# Substitutions in a minibinder against ribosomal RNA large subunit methyltransferase H

The target was ribosomal RNA large subunit methyltransferase H from Bacillota.

Target sequence: MNITIISVGKIKEKYLRDAVNYYTQRLSKCSSLQIIELPDEKTPDNASLKDEIKIKEKEGSNILRNIKADMYVIALDLKGVMLSSKELSNYINKLQINGNNNLSFIIGGSLGLSSEVLKRADYSLCFSKMTFPHQLFKVILLEQICRNFRASN

Starting minibinder sequence: SRRARERGVSADIAAALDRILELSVEIFKAKLRNSPDSRAERARLRAEYDREIERLRRIIESL

Modelled complex:
Amino acid sequence: MNITIISVGKIKEKYLRDAVNYYTQRLSKCSSLQIIELPDEKTPDNASLKDEIKIKEKEGSNILRNIKADMYVIALDLKGVMLSSKELSNYINKLQINGNNNLSFIIGGSLGLSSEVLKRADYSLCFSKMTFPHQLFKVILLEQICRNFRASN
Amino acid sequence: SRRARERGVSADIAAALDRILELSVEIFKAKLRNSPDSRAERARLRAEYDREIERLRRIIESL
């Protein structure tokens, strides 16, 4: 199975970068993994709704250029489905059994994902409805994927 | 052995992440209730979340 993670924004905390590297090394042993880290757009503190939409559209265009037509696209989104670890594992396994061998996971910037990215997505997943640091979700996602492939062995 | 230590560290990271996710869900549920009791519960849960983030950081730094 080929897995591509497309994320917007730079991980600032060293320990989060180290965790990403840790799981990337472990996943590379049992799957084809690609991580694409895209630059975020600067968001002014007093940004209007219109400004936020424009920022998300710019980030979204960059995301879409990195999605291939044959990818099954899972967007991380506040309005997505909240799944347990077991439910997520079952979902990924069903995709693989059904012949979806090219998965992509999309993690937006601090403002979330544009409507065009969400329209392209085949499924939307939510880890948390809270405004916690979204870069932690990259570590959580990698751990969940790593857990899934160990259980499948 | 090295393999036993690596499995222990990986399990510790996974447990911390699972707890962080669980706390985020409980904080969200408390926010929806929006009562004086839920505000106190949210504060307690946020403190526990911060402790789990710090614990996660220490585990990863020990790698």

All structures and binding outcomes described here were computed, and none was measured.

## 1. R57M

Binder R57, in helix 2, lay against target Y15. Methionine here was predicted to be very harmful, so the starting sequence remained the working design, the best so far and the parent of the next mutant. The mutant could not be placed reliably on the target. Arginine's guanidinium group may offer the aromatic ring an interaction that methionine cannot.

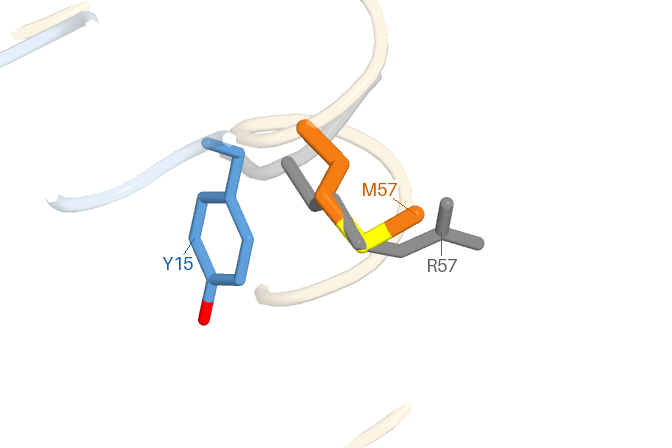
R57M beside target Y15, with the old side chain in gray, the new one in orange and the target residue in blue. Throughout, dashed lines are the polar contacts of just the one model drawn; the description keeps to bonds found in a majority of the models.

## 2. E6N, I27E

In binder helix 1, E6 grazed target Y22 and I27 rested on target M130. The modelled interaction became much weaker, and neither substitution was kept. No dependable binding mode emerged. A carboxylate beside nonpolar M130 is a plausible cost, although E6N may have contributed.

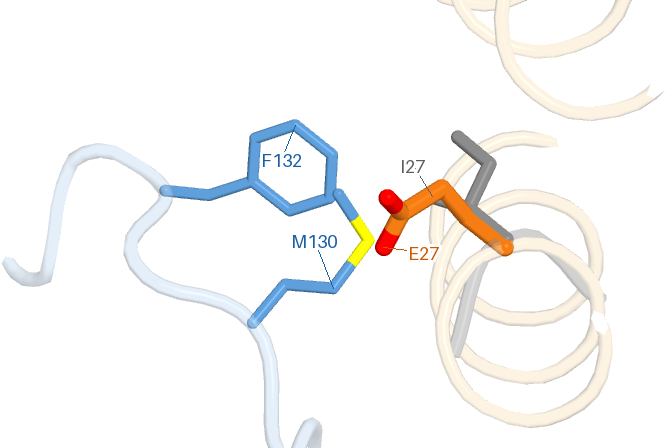
I27E near target M130 and F132, with the mutant overlaid on the working design's pose.

## 3. D18L, L56Y, E61D

Binder D18 formed a salt bridge with target R147, close to the like charge of target E143. Binder L56 contacted target Y15, which binder E61 only brushed. This mutant came out far behind in the prediction and was dropped. Its placement was uncertain, and the loss of the bridging carboxylate is only one possible cause.

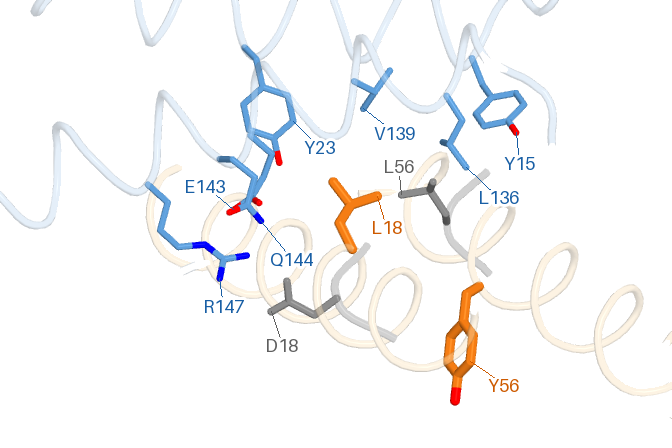
L56Y and D18L overlaid on the working design's pose, near target Y15, E143 and R147.

## 4. S24I, Y49V

Binder S24 hydrogen-bonded to target S128, and both it and binder Y49 lay against target F132. The pair was predicted to destabilize the complex greatly and was discarded. No reliable arrangement was found. Isoleucine cannot make serine's side-chain hydrogen bond, and valine may be too short to reach F132.

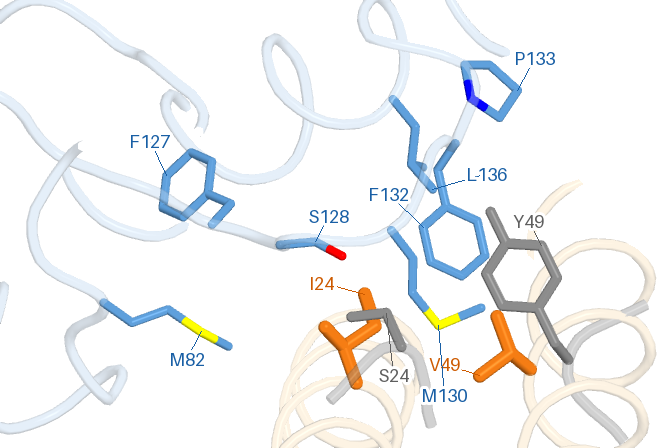
S24I and Y49V with target S128, M130 and F132.

## 5. A14L, F28R, A30E

In binder helix 1, A14 sat against target E143, F28 met target K129, and A30 had no consistent partner. The mutant was predicted to bind much more weakly and was set aside. Its position on the target was unresolved. Leucine might crowd the space near E143, but the three effects could not be separated.

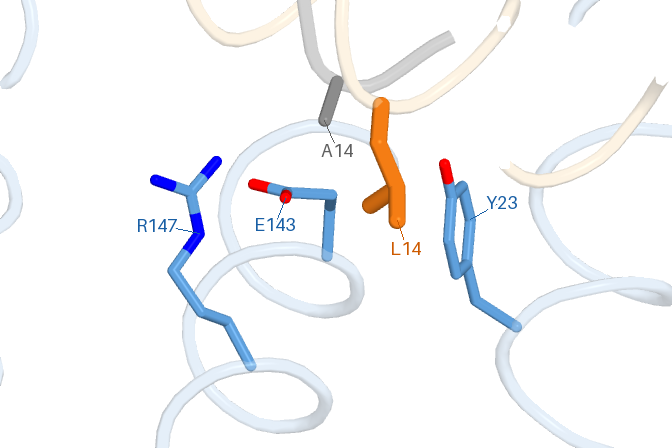
A14L among target Y23, E143 and R147.

## 6. I53Y

Binder I53, in helix 2, made only glancing contact with target Y15 and L136. Tyrosine came out behind in the prediction, so isoleucine stayed. The model gave no trustworthy new contacts. The larger, partly polar ring may fit poorly here.

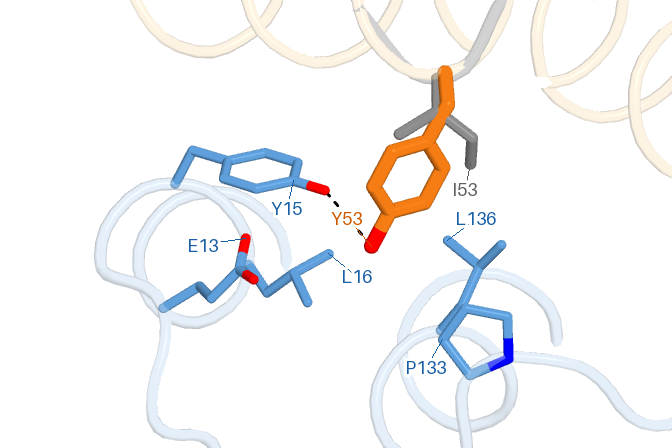
I53Y near target Y15, L16 and L136.

## 7. L17R

Binder L17, in helix 1, nestled against target I140 and E143. With arginine the modelled interaction weakened sharply, and leucine was retained. The complex had no well-defined geometry. Although arginine could in principle pair with E143, the site probably needs a nonpolar side chain.

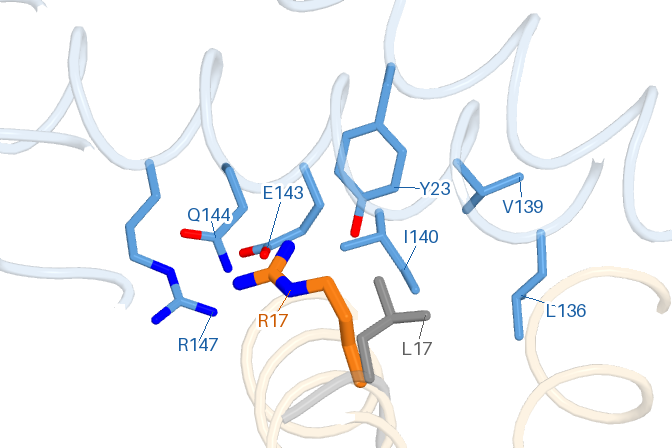
L17R overlaid on the working design's pose, among target V139, I140 and E143.

## 8. I13A, R57K, I60F

Binder I13 contacted target Y22 and Y23, binder R57 met target Y15, and binder I60 spanned target Y15, D18 and A19. The combination was predicted to be very harmful and was not adopted. With no credible placement to inspect, lost packing at position 13, the missing guanidinium at 57 and crowding at 60 all remained possible causes.

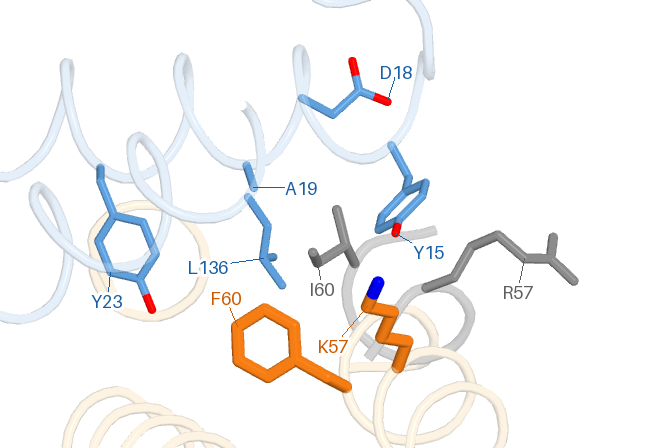
I60F and R57K overlaid on the working design's pose, beside target Y15, D18 and A19.

## 9. D18R, S24D, F28R

Binder D18 paired with target R147, binder S24 engaged target S128 and F132, and binder F28 leaned on target K129. The mutant was predicted to bind more weakly, leaving the working design unchanged. Its contacts could not be assigned. The new arginines may have been repelled by R147 and K129.

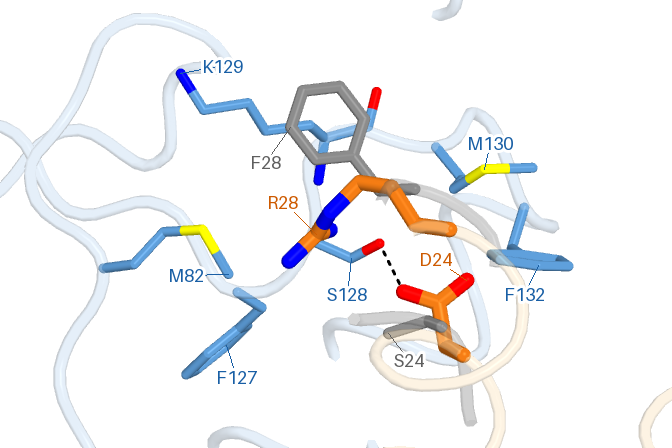
S24D and F28R near target S128, K129 and F132.

## 10. Y49M, R57V, I60L

Along binder helix 2, Y49 touched target F132, R57 touched target Y15, and I60 covered target Y15, D18 and A19. These substitutions were predicted to destabilize the complex and were not kept. The binding mode was unclear. R57V is a reasonable suspect, since replacing that arginine alone had been unfavorable in mutant 1.

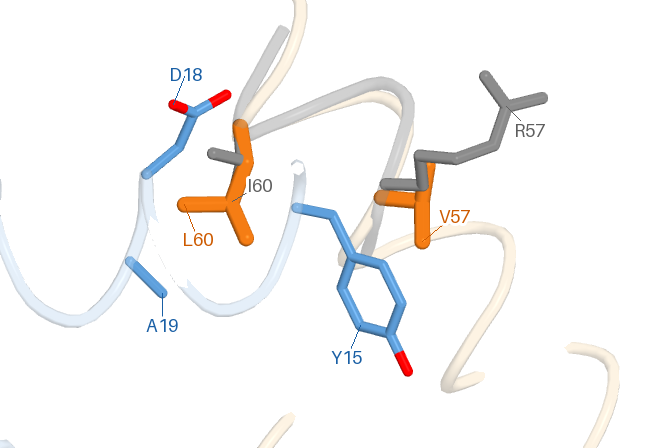
I60L and R57V with target Y15, D18 and A19.

## 11. L21F, E22R, S24I

Binder L21 lay against target F127 and I140, binder E22 had no lasting contact, and binder S24 engaged target S128 and F132. The mutant fell far behind in the prediction and was discarded. It found no convincing position. As in mutant 4, S24I removed a hydrogen-bonding group, though phenylalanine at 21 may also have been too bulky.

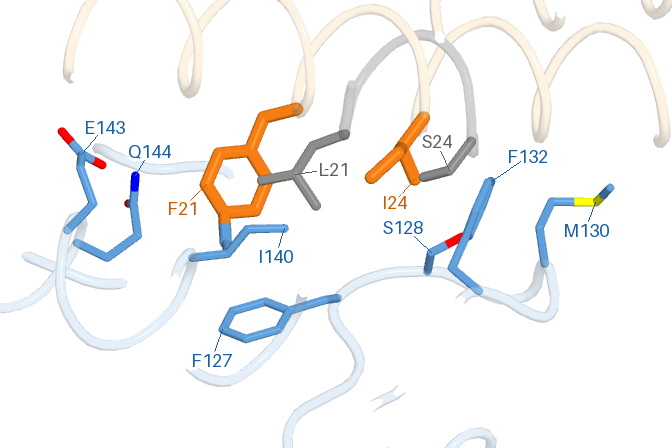
S24I and L21F among target F127, S128, F132 and I140.

## 12. F28Y

Binder F28, in helix 1, rested on target K129. Tyrosine was predicted to be helpful and entered the working design. Y28 kept the K129 contact, while binder S10 lost a hydrogen bond to target R150 and binder S24 lost its packing against target F132. A hydroxylated ring may suit the polar surroundings of a lysine, but the contacts did not explain the gain.

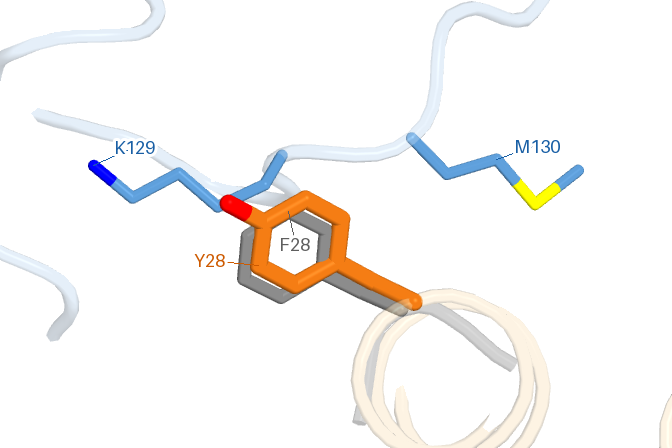
F28Y beside target K129 and M130.

## 13. A14S, I60V

Binder A14 sat against target E143, and binder I60 now touched target Y15 and A19. The modelled interaction grew stronger, and both substitutions were carried forward. S14 hydrogen-bonded to E143, V60 added target D18 to its neighbors, and binder S24 regained target F132. A small donor facing the carboxylate plausibly helped, although neither substitution was tested alone.

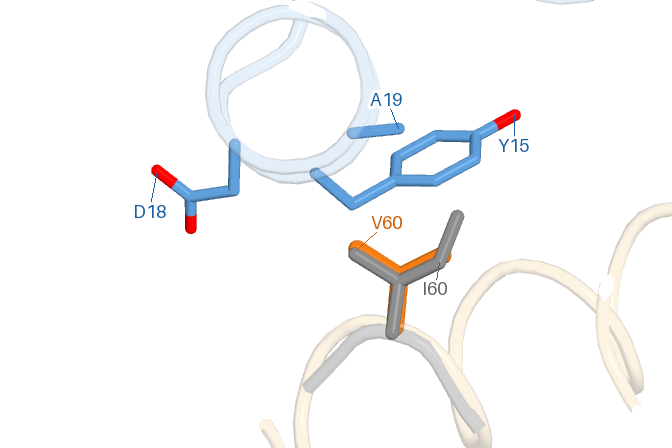
I60V against target Y15, D18 and A19.

## 14. I13M, S24D, L56F

Binder I13 contacted target Y23, and binder L56 contacted target Y15. Binder S24 hydrogen-bonded to target S128 and lay against target M130 and F132. Predicted to bind more tightly, this mutant became the working design.

M13 reached both target Y22 and Y23, D24 retained S128 and F132, and F56 spread across target Y15, A19 and V139. Binder Y28 gained target M130, while binder L21 lost target F127. Broader nonpolar coverage may explain the gain, but no single substitution could be credited. Aspartate at 24, also present in mutant 9, was evidently acceptable in this setting.

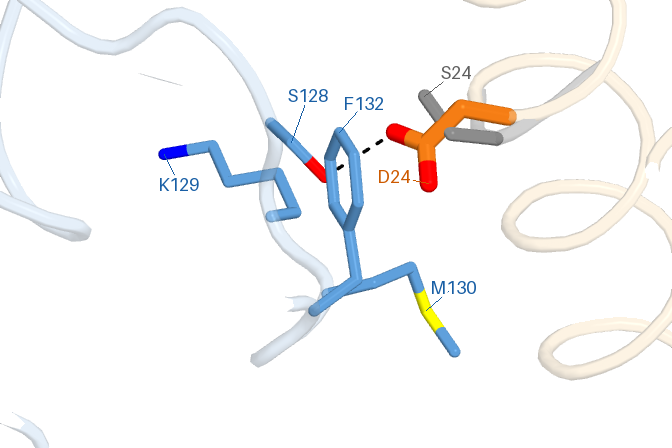
S24D with target S128, K129, M130 and F132.

## 15. S10A

Binder S10, in helix 1, only skimmed target Y22. Alanine was predicted to be harmless but offered no advantage, so serine stayed. A10 brushed target Y22 and R26. With its earlier hydrogen bond to target R150 already gone, the hydroxyl probably contributed little.

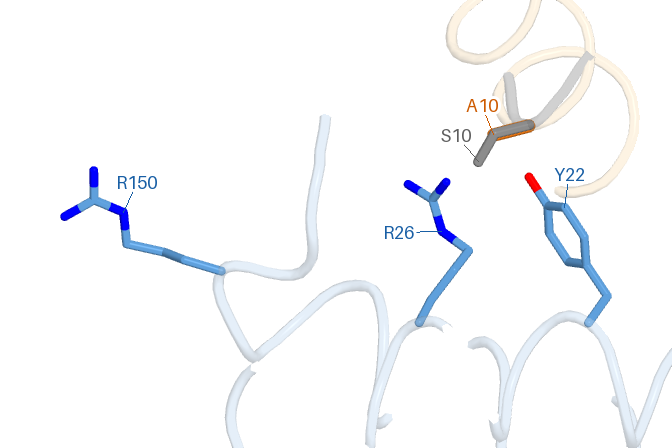
S10A near target Y22, R26 and R150.

## 16. S10A, S35T

Binder S10 grazed target Y22, while S35, in a binder loop, had no regular target contact. The mutant came out about level in the prediction and was not adopted. A10 remained marginal and T35 found no partner, suggesting that both positions lay outside the main interface.

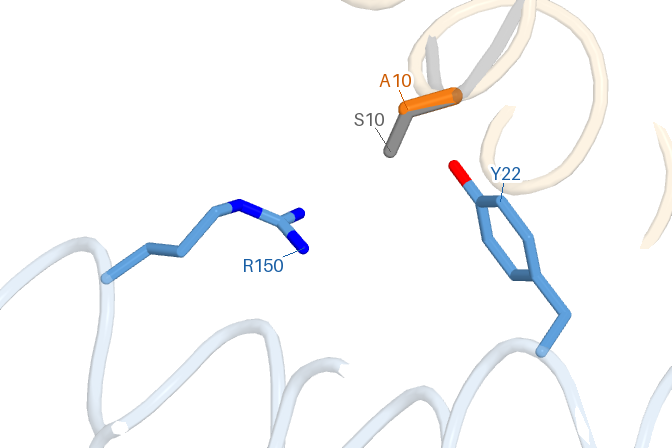
S10A with target Y22 and R150.

## 17. F56A

Binder F56 covered target Y15, A19 and V139. Truncation to alanine was predicted to destabilize the complex severely, and phenylalanine was retained. A56 made no persistent contact, and binder M13 lost target Y22, although binder L17 gained target I140. A methyl group probably left this hydrophobic patch unfilled.

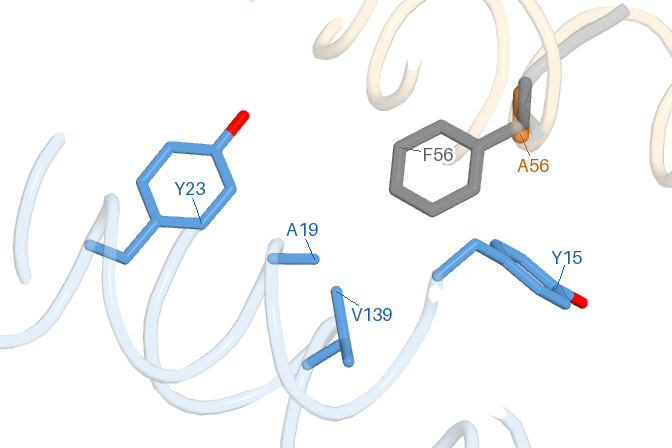
F56A among target Y15, A19, Y23 and V139.

## 18. Y49M

Binder Y49, in helix 2, lay against target F132. With methionine the modelled interaction was essentially unchanged, and the working design kept tyrosine. M49 preserved the F132 contact. Binder L17, I20 and L21 gained target I140, L136 and F127, respectively, while binder Y28 lost target M130. A long nonpolar side chain seemed sufficient here, which points toward the other substitutions as the problem in mutant 10.

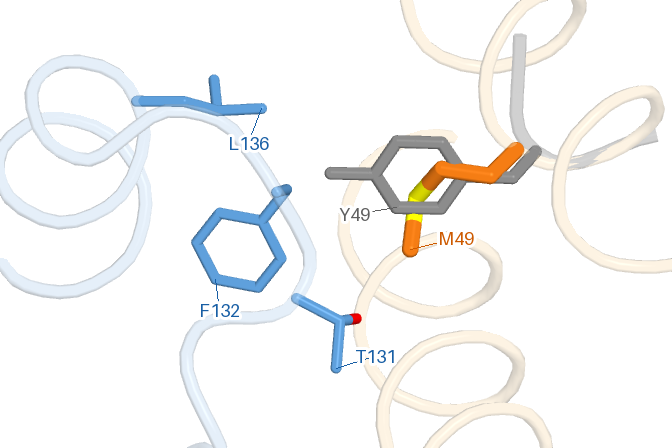
Y49M beside target T131, F132 and L136.

## 19. S14N, L63V

Binder S14 hydrogen-bonded to target E143, and the binder's terminal L63 rested on target Y22. The mutant was predicted to bind far more weakly, and neither substitution was kept. N14 bonded to target Y23 instead, V63 lost steady contact with the target, and binder S10 gained a hydrogen bond to target Y22. Losing the E143 bond, the leucine packing or both probably outweighed the new polar contacts.

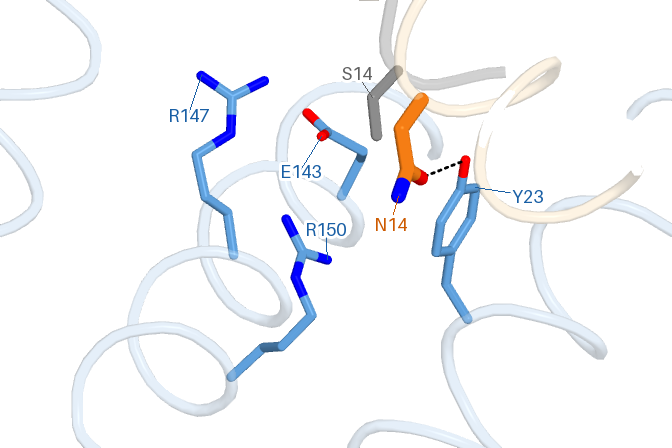
S14N among target Y23, E143, R147 and R150.

## Final design and what the predictions favor

Mutant 14 was the best design overall and came out far ahead of the starting sequence in the prediction, with a confidently modelled interface. It carried I13M, A14S, S24D, F28Y, L56F and I60V.

Final sequence: SRRARERGVSADMSAALDRILELDVEIYKAKLRNSPDSRAERARLRAEYDREIERFRRIVESL

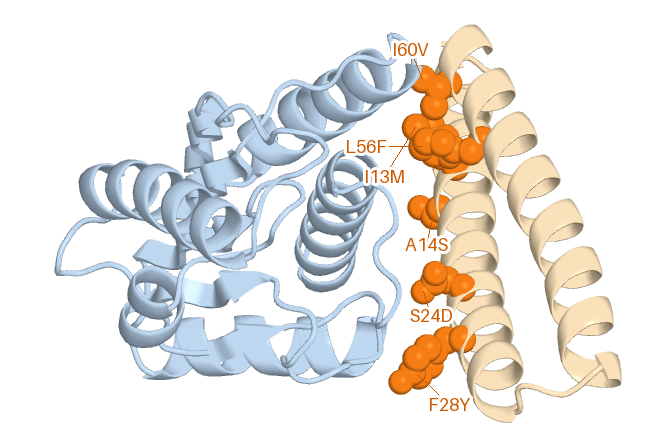
The final complex, with the target in pale blue, the binder in pale orange and the side chains that differ from the start as orange spheres.

The predictions favored broad nonpolar coverage of the target's helices. This meant a large hydrophobic residue at binder position 56 over target Y15, A19 and V139, with valine at 60 and arginine at 57 also meeting Y15. Binder L17 and L21 covered the stretch around target V139 and I140, while binder M13 and L63 enclosed target Y22. Along the target's loop, they favored tyrosine at binder position 28 against target K129 and M130, and tyrosine or methionine at 49 against target F132.

The favored polar contacts joined binder S14 to target E143, binder D18 to target R147, and serine or aspartate at binder position 24 to target S128, though these positions were only varied alongside others. Binder positions 10 and 35 tolerated small changes.

Single substitutions argued against arginine at binder position 17, tyrosine at 53, alanine at 56 and methionine at 57. With less certainty, combined substitutions argued against side chains larger than serine at 14, isoleucine at 24, glutamate at 27, arginine at 28, valine at 49 or 63, and loss of the acid at 18.